The starting design is a nanobody (VHH) directed at a WYL domain-containing protein, and it has no well-defined position on that target. Every structure and outcome described here is a computer prediction, and none has been tested in the laboratory.

Target sequence, possibly a single domain of the protein: MNVYEALAEMRRLSEEDRSFSFSFMSYNPTKGTSDGIVYVRRGVLRHRETKEHNKNADLIEGYTDLETGEPRRFYQPLLMTFNGQKLILV

Starting nanobody: QWQLVESGGGLVQAGGSLRLSCTASGFTLSTFHVGWYRQTAGNEREWVAFIFTDGSAIYADSVKGRFTISRDNAKNTVYLQMNSLKPEDTAVYYCAALRREGGRFQTYWGQGTPVTVSS

The two are predicted to dock like this:
């Protein structure tokens, strides 16, 4: 499965209010560093943010972690797994 | 005619250094995020490093402290400085330019440059 296919499926499931698991490499924009891989056991995507709030917003996906209720974000090309499947960037 | 071309690969002894270049022609690389990936025979491509349009960078754990990604927008080029090379770094290295176009992000790949690190 490639990253485009996974993102499309995540969007489709989120529109149906169905959760999924995924993992991604974190990125801290304040420090410019990563704190390692983040694993989300139950998440849904939120509405996409505009570039006006972040120069890199064109690649950002917002999600809600359903286990904590917290809104979080990840960068699309840093997406690593989806529902247990390893992803390929094509 | 959009093109990404990697260069700078070759044969180097373990502990040595190489600098890879990724140069765009036919488009302006400064509006793209750029990643370096590597691939060994029989395996999937592995992410190595990523530089955002704002110049911030992130690295895979296996290369942190040894590799540095940078961009020179005036030369339409992104670099990967590879220091303290190990035989495990032997691979074909690819750059990719990425940005959102319309409803999804798009990825444009180079053809790859081989790197061999001898023990």
């Amino acid at each position: 499965m490639n990253v485009y296919e996974a993102l499309a499926e995540m969007r489709r499931l989120s529109e149906e209010d169905r959760s999924f698991s995924f993992s991604f490499m974190s990125y801290n924009p304040t420090k410019g560093t990563s704190d390692g891989i983040v694993y989300v056991r139950r998440g849904v995507l939120r509405h996409r943010e505009t570039k006006e709030h972040n120069k890199n917003a064109d690649l950002i996906e917002g999600y809600t972690d359903l286990e904590t209720g917290e809104p979080r974000r990840f960068y699309q090309p840093l997406l690593m797994t989806f529902n247990g499947q390893k992803l390929i960037l094509v | 005619q959009w093109q990404l071309v990697e260069s700078g690969g070759g044969l180097v002894q373990a502990g040595g250094s190489l600098r890879l270049s990724c140069t765009a022609s036919g488009f302006t690389l400064s509006t793209f995020h750029v990643g370096w990936y590597r691939q060994t025979a029989g395996n999937e491509r592995e992410w190595v490093a990523f530089i955002f349009t704002d110049g911030s960078a992130i690295y895979a754990d296996s290369v942190k402290g040894r590799f540095t990604i940078s961009r020179d927008n005036a030369k339409n080029t992104v670099y990967l400085q590879m220091n303290s090379l190990k035989p495990e770094d032997t691979a074909v290295y690819y750059c990719a330019a990425l940005r959102r176009e319309g409803g999804r992000f798009q990825t444009y790949w180079g053809q790859g440059t081989p790197v061999t690190v001898s023990s």

Residues are numbered sequentially along each chain, without an antibody numbering scheme. All mutations are in the binder.

## Step 1: Thr107

What happens on mutating Thr107 to Ala in CDR3, where the threonine has no settled contacts?

Prediction: Predicted binding is improved, and Ala107 is carried forward. The nanobody now takes up a defined position, with the backbone of Ala107 hydrogen bonding to target Tyr4. Since the bond uses the main chain, the smaller side chain may help by letting the loop approach the target.

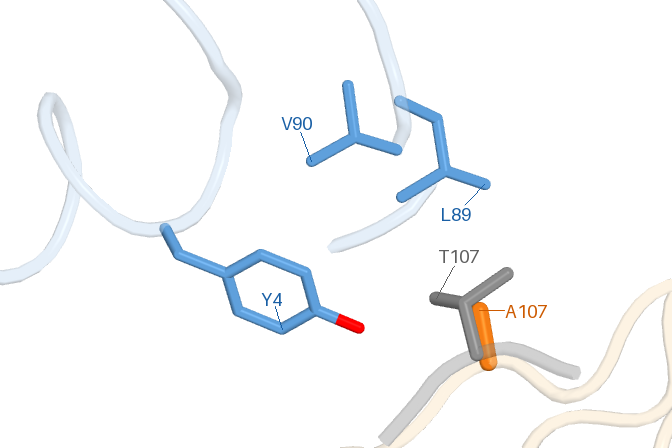
Thr107 to Ala beside target Tyr4, Leu89 and Val90, with the old side chain gray, the new one orange and target residues blue. Each close-up shows one of several predicted models, with close polar atoms joined by dashes; the text counts only contacts that most of the models share.

## Step 2: His33

In CDR1, His33 rests against target Asn56 and Leu59 and hydrogen bonds to Asp58. What does His33 to Tyr do?

Prediction: Predicted binding is essentially unchanged, so His33 stays. The tyrosine keeps only the Leu59 contact, while binder Ile58 gains one with target Ser34. The gain may offset the losses.

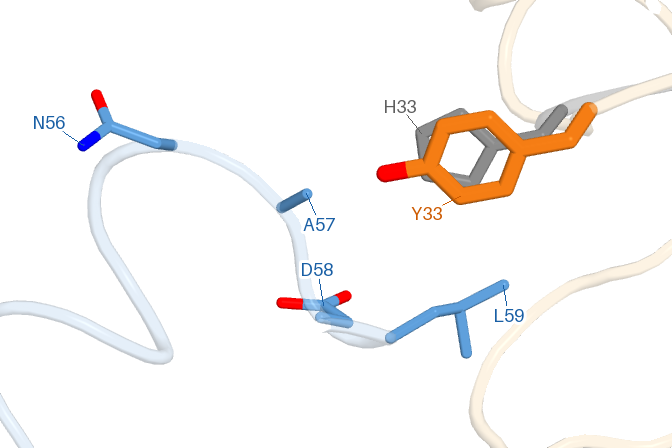
His33 to Tyr, with target Asn56, Asp58 and Leu59.

## Step 3: His33 and Phe105

Phe105 in CDR3 nestles among target Val3, Tyr4, Leu7, Leu59, Gln76, Pro77 and Leu89, its backbone hydrogen bonding to Tyr4. What follows from Phe105 to Trp together with His33 to Gln, which replaces the partner of target Asp58?

Prediction: This is a far poorer predicted binder, with no reliable placement. Tryptophan may crowd a largely nonpolar pocket, but the two effects cannot be separated here.

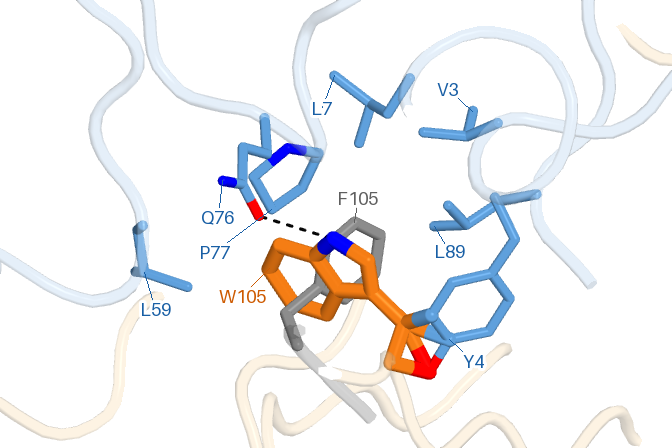
Phe105 to Trp, with target Val3, Tyr4, Leu59 and Pro77.

## Step 4: Arg100 and Phe105

Arg100 in CDR3 lies against target Asp58, close to the like charge of target Arg48. How does Arg100 to Gln fare alongside Phe105 to Leu in the pocket?

Prediction: Predicted binding is reduced, and the binding position becomes uncertain. Any relief of charge repulsion seems outweighed by losing the aromatic ring, the arginine's contact or both.

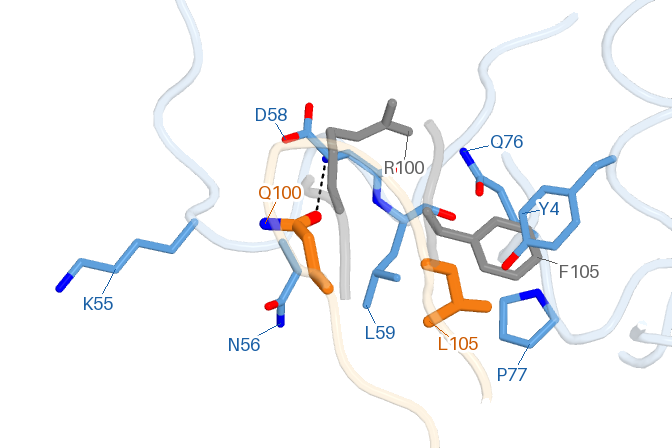
Phe105 to Leu and Arg100 to Gln, with target Tyr4, Asp58 and Leu59.

## Step 5: Phe50 and Phe105

Phe50 in CDR2 touches target Leu59 and Pro77, as Phe105 does. What comes of Phe50 to Met with Phe105 to Tyr?

Prediction: The pair greatly reduces predicted binding and leaves no clear docking arrangement. Flexible methionine may cover this patch less well than a ring, and tyrosine's hydroxyl may be costly to bury.

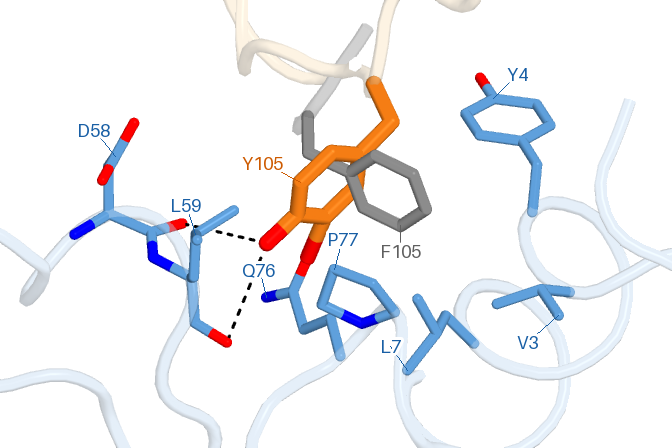
Phe105 to Tyr, with target Tyr4, Leu59 and Pro77.

## Step 6: Phe105

What if the only mutation is Phe105 to Asp, replacing the ring held among target Val3, Leu7, Leu59 and their neighbors?

Prediction: Predicted binding is sharply reduced, and the nanobody has no settled position. Aspartate is short and charged, so it would probably leave the pocket unfilled while paying a penalty for leaving water.

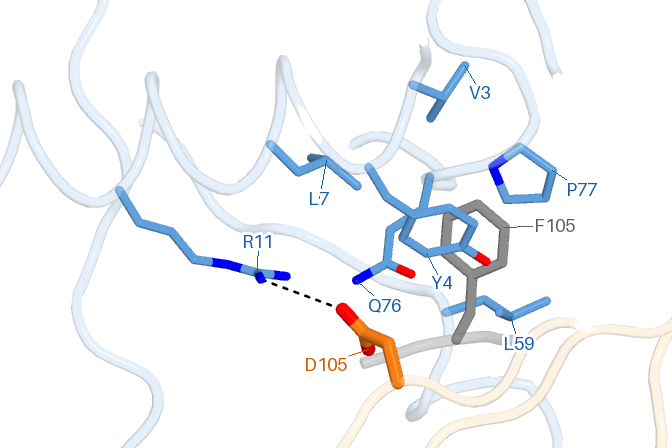
Phe105 to Asp, with target Val3, Leu7, Arg11 and Leu59.

## Step 7: Phe105

How does Phe105 to Trp behave alone, putting a larger aromatic group where phenylalanine meets target Tyr4, Leu59 and Pro77?

Prediction: It makes a much poorer predicted binder whose contacts cannot be assigned. Tryptophan is therefore harmful even without the His33 mutation of step 3, probably because its double ring is too bulky.

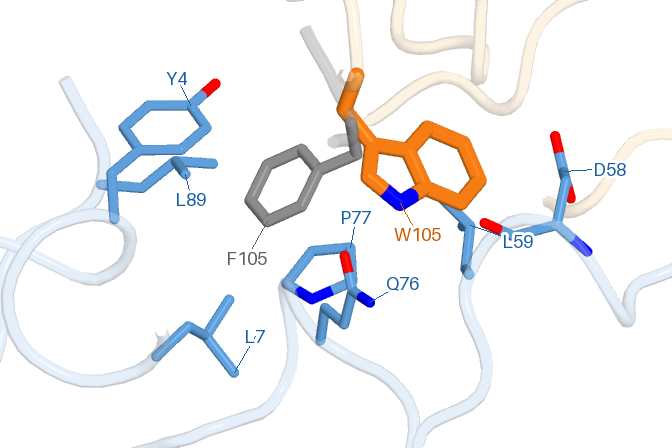
Phe105 to Trp laid onto the earlier design's pose, with target Tyr4, Leu59 and Pro77.

## Step 8: Phe105

What is the effect of Phe105 to Ile, which offers target Val3, Leu7 and Leu59 a branched nonpolar side chain in place of the ring?

Prediction: Predicted binding is greatly reduced, with no dependable pose. Nonpolar character alone appears insufficient, and the pocket may need the reach and flat shape of phenylalanine.

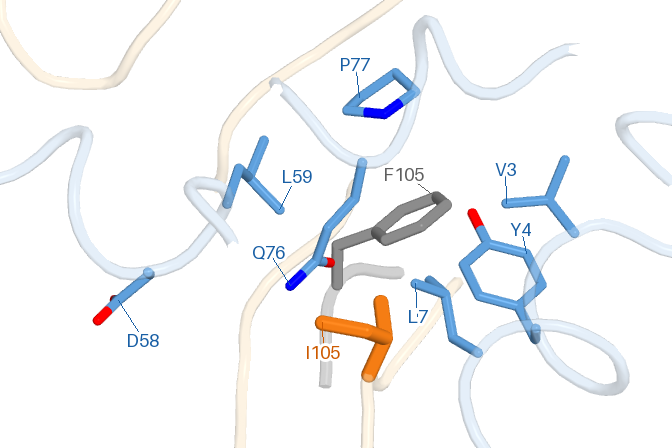
Phe105 to Ile, with target Val3, Leu7 and Leu59.

## Step 9: Phe52 and Phe105

Phe52 in CDR2 sits against target Tyr27, Asn56 and Tyr75. What happens when Phe52 to Trp accompanies Phe105 to Tyr in the pocket by target Tyr4?

Prediction: The result is a far poorer predicted binder that cannot be reliably placed. Both mutations enlarge a well-packed ring, so crowding at either site could be responsible.

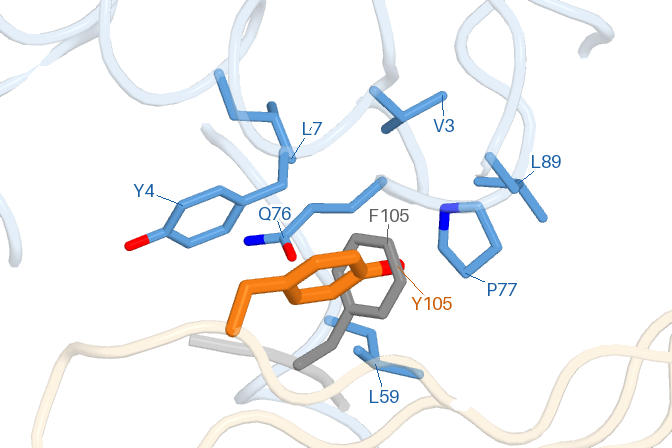
Phe105 to Tyr, with target Tyr4, Gln76 and Leu89.

## Step 10: Arg100 and Phe105

What about Arg100 to Leu, next to target Asp58 and Arg48, combined with Phe105 to Leu in the pocket?

Prediction: Predicted binding is severely reduced, and the pose is undefined. The drop exceeds that of step 4, which differs only in having glutamine at position 100. A nonpolar side chain may suit those charged neighbors less well than a polar one.

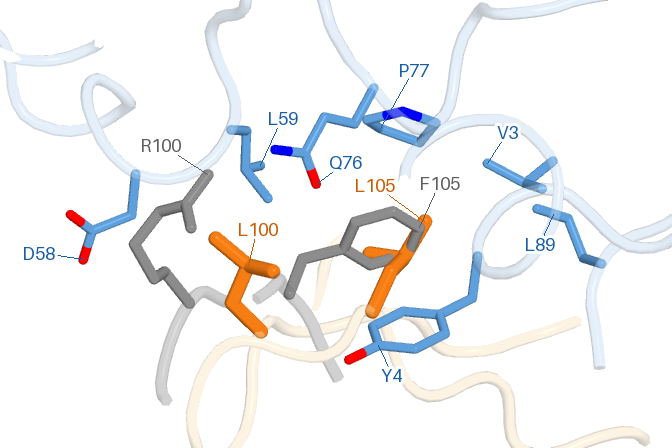
Phe105 to Leu and Arg100 to Leu, with target Tyr4, Asp58 and Leu59.

## Step 11: Ile58

Binder Ile58 in CDR2 leans on target Tyr27 and Leu78. What does Ile58 to Thr change?

Prediction: Predicted binding is greatly reduced, and the nanobody loses its defined position. Threonine is also branched, but being smaller and polar, it probably covers this nonpolar patch poorly.

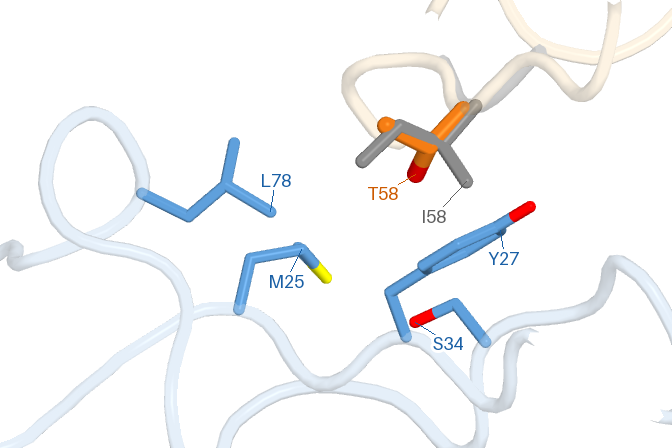
Ile58 to Thr laid onto the earlier design's pose, with target Met25, Tyr27, Ser34 and Leu78.

## Step 12: Ile58 and Phe105

How does the design respond to Ile58 to Glu, at the contact with target Tyr27 and Leu78, plus Phe105 to Leu in the pocket?

Prediction: It becomes a much poorer predicted binder with no clear placement. A charge on a nonpolar patch and an underfilled pocket are both plausible causes. The best design so far still carries only Thr107 to Ala.

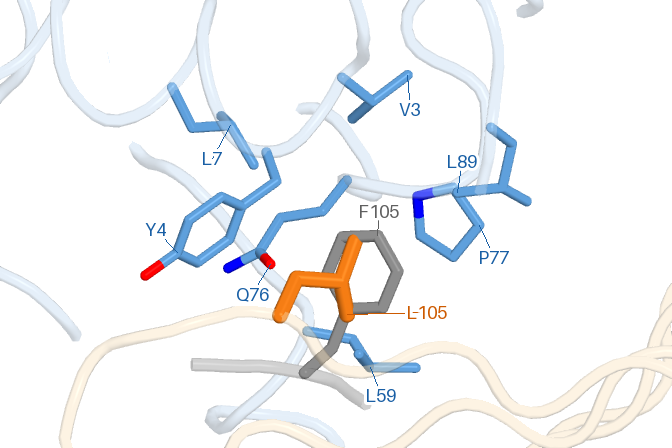
Phe105 to Leu, with target Val3, Tyr4 and Pro77.

## Step 13: Thr53 and Leu98

Thr53 in CDR2 only grazes target Lys55 and Asn56, while Leu98 in CDR3 contacts target Pro77 and Leu89. What do Thr53 to Leu and Leu98 to Ile do together?

Prediction: Predicted binding is greatly improved, and both mutations are kept. Leu53 lies against target Lys55, Ile98 touches target Leu59 and Pro77, and binder Ile58 reaches target Ser34. Leucine's longer reach and isoleucine's different branching may each tighten the fit, though neither is tested alone.

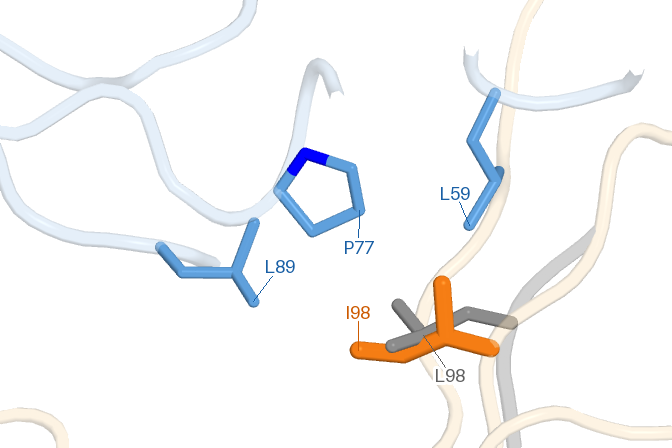
Leu98 to Ile, with target Leu59, Pro77 and Leu89.

## Step 14: Arg99 and Phe105

Arg99 in CDR3 makes only light contact with target Asp58 and Leu59. What results from Arg99 to Lys with Phe105 to Leu in the pocket?

Prediction: This is a far poorer predicted binder than the best design so far. Lys99 just brushes target Asp58, and Leu105 retains only target Gln76. The backbone bonds from positions 105 and 107 to target Tyr4 disappear, as does Phe50's contact with target Leu78. New contacts from binder Phe52, Asp54 and Ile98 do not compensate. The emptied pocket is the likelier cause, though Lys99 may contribute.

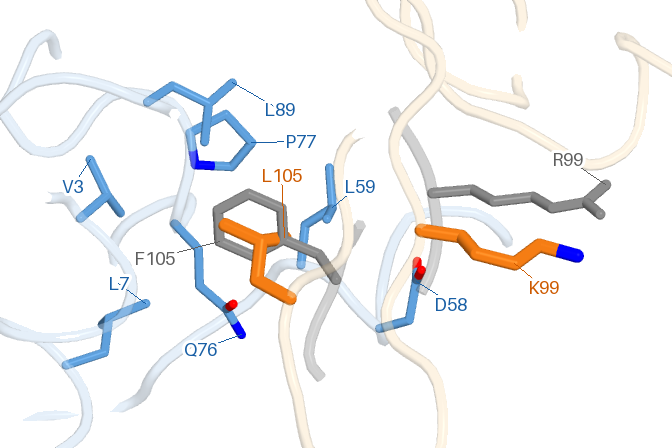
Phe105 to Leu and Arg99 to Lys, with target Asp58, Leu59 and Gln76.

## Step 15: Asp54

Asp54 in CDR2 hydrogen bonds to target Asn56. How does Asp54 to Thr fare?

Prediction: Predicted binding is reduced, so Asp54 stays. Threonine rests on target Lys55 but lacks the hydrogen bond. Elsewhere, Ile98 gains target Leu89 and Ile58 loses target Ser34. The polar link appears to be worth more than the added packing.

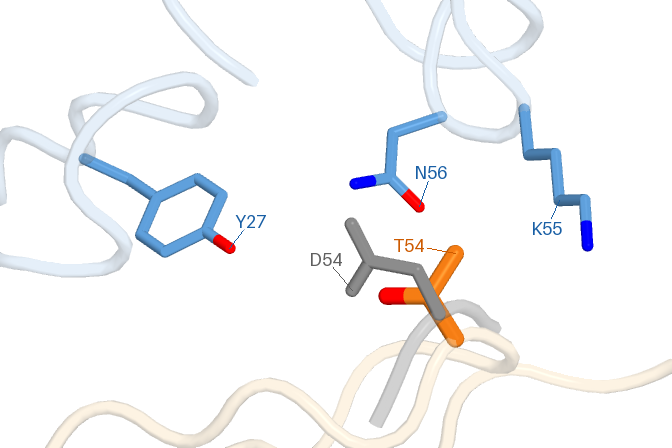
Asp54 to Thr, with target Tyr27, Lys55 and Asn56.

## Step 16: Ser56 and Ile98

Ser56 in CDR2 touches and hydrogen bonds to target Tyr27, and Ile98 meets target Leu59 and Pro77. What follows from Ser56 to Trp and Ile98 to Trp?

Prediction: Predicted binding is sharply reduced, and no trustworthy pose remains. One or both sites probably lack room for such a large side chain.

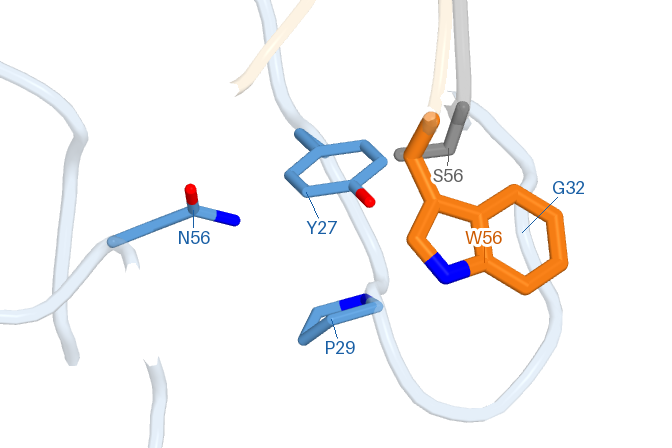
Ser56 to Trp, with target Tyr27, Pro29, Gly32 and Asn56.

## Step 17: Ser56

What happens with Ser56 to Gly, which removes the side chain that bonds to target Tyr27?

Prediction: This is a far better predicted binder, and Gly56 is carried forward. Glycine only skims target Tyr27 and Gly32, but binder Asp54 now touches and hydrogen bonds to Tyr27, and Phe52 reaches target Leu78. Glycine's small size and backbone freedom may let its neighbors settle closer.

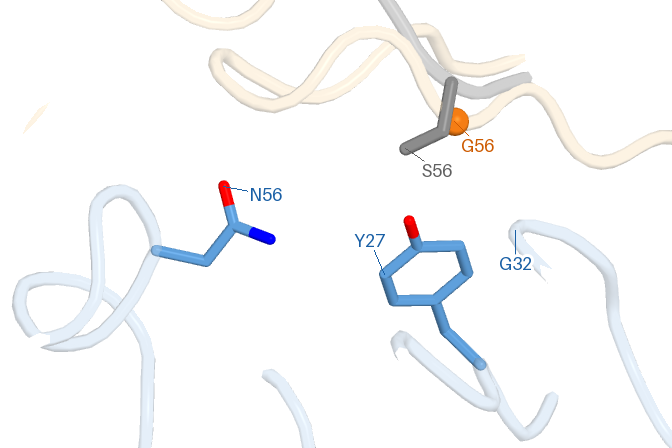
Ser56 to Gly, with target Tyr27, Gly32 and Asn56.

## Step 18: Gly56 and Phe105

What is the effect of Gly56 to Ser, at the light contact with target Tyr27 and Gly32, together with Phe105 to Leu in the pocket?

Prediction: Predicted binding is greatly reduced, and neither mutation is kept. Ser56 regains its bond to target Tyr27, but Asp54 loses its own. Leu53's backbone bond to target Asn56 and Phe52's contact with target Leu78 also go. Leu105 touches only target Tyr4, Gln76 and Pro77, without the backbone bond. Both mutations probably contribute.

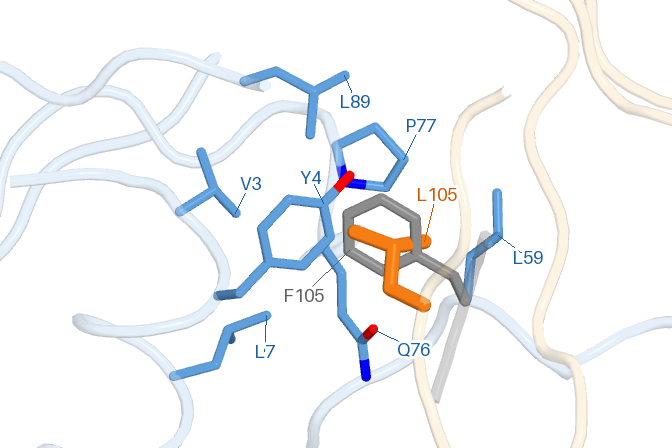
Phe105 to Leu, with target Tyr4, Gln76 and Pro77.

## The final design

The best design overall comes from step 17 and combines Thr53 to Leu, Ser56 to Gly, Leu98 to Ile and Thr107 to Ala. It is a far better predicted binder than the start, with a confidently modelled interface.

Final nanobody: QWQLVESGGGLVQAGGSLRLSCTASGFTLSTFHVGWYRQTAGNEREWVAFIFLDGGAIYADSVKGRFTISRDNAKNTVYLQMNSLKPEDTAVYYCAAIRREGGRFQAYWGQGTPVTVSS

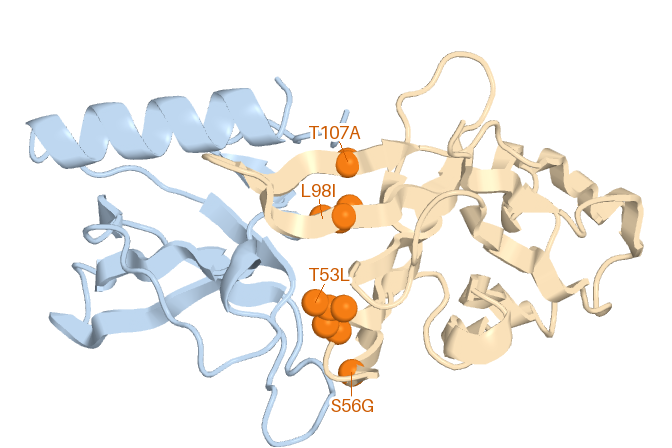
The whole final complex, with the target pale blue, the binder pale orange and side chains that differ from the start as orange spheres.

## What does this target want from a binder?

In CDR3, the predictions favor phenylalanine at 105, filling the pocket formed by target Val3, Tyr4, Leu59, Gln76, Pro77 and Leu89, with a small alanine at 107. Asp, Ile and Trp at 105 each greatly reduce predicted binding. Leu and Tyr, tried only alongside other mutations, always appear in poorer predicted binders.

In CDR2, they favor nonpolar Ile58 against target Tyr27 and Leu78, Asp54 hydrogen bonding to target Tyr27 and Asn56, and glycine at 56. Leu53 and CDR3's Ile98 are favored as a pair. The rings of binder Phe50 and Phe52 add packing, while His33 and Arg100 meet target Asp58, although tyrosine is tolerated at 33. Framework residues Tyr37, Glu44, Trp47 and Trp109 also touch the target, but their preferences are untested.

The predictions argue against putting polar or charged groups on the nonpolar patches, forcing tryptophan into sites that are already filled, and trading the hydrogen bonding of Asp54 for packing.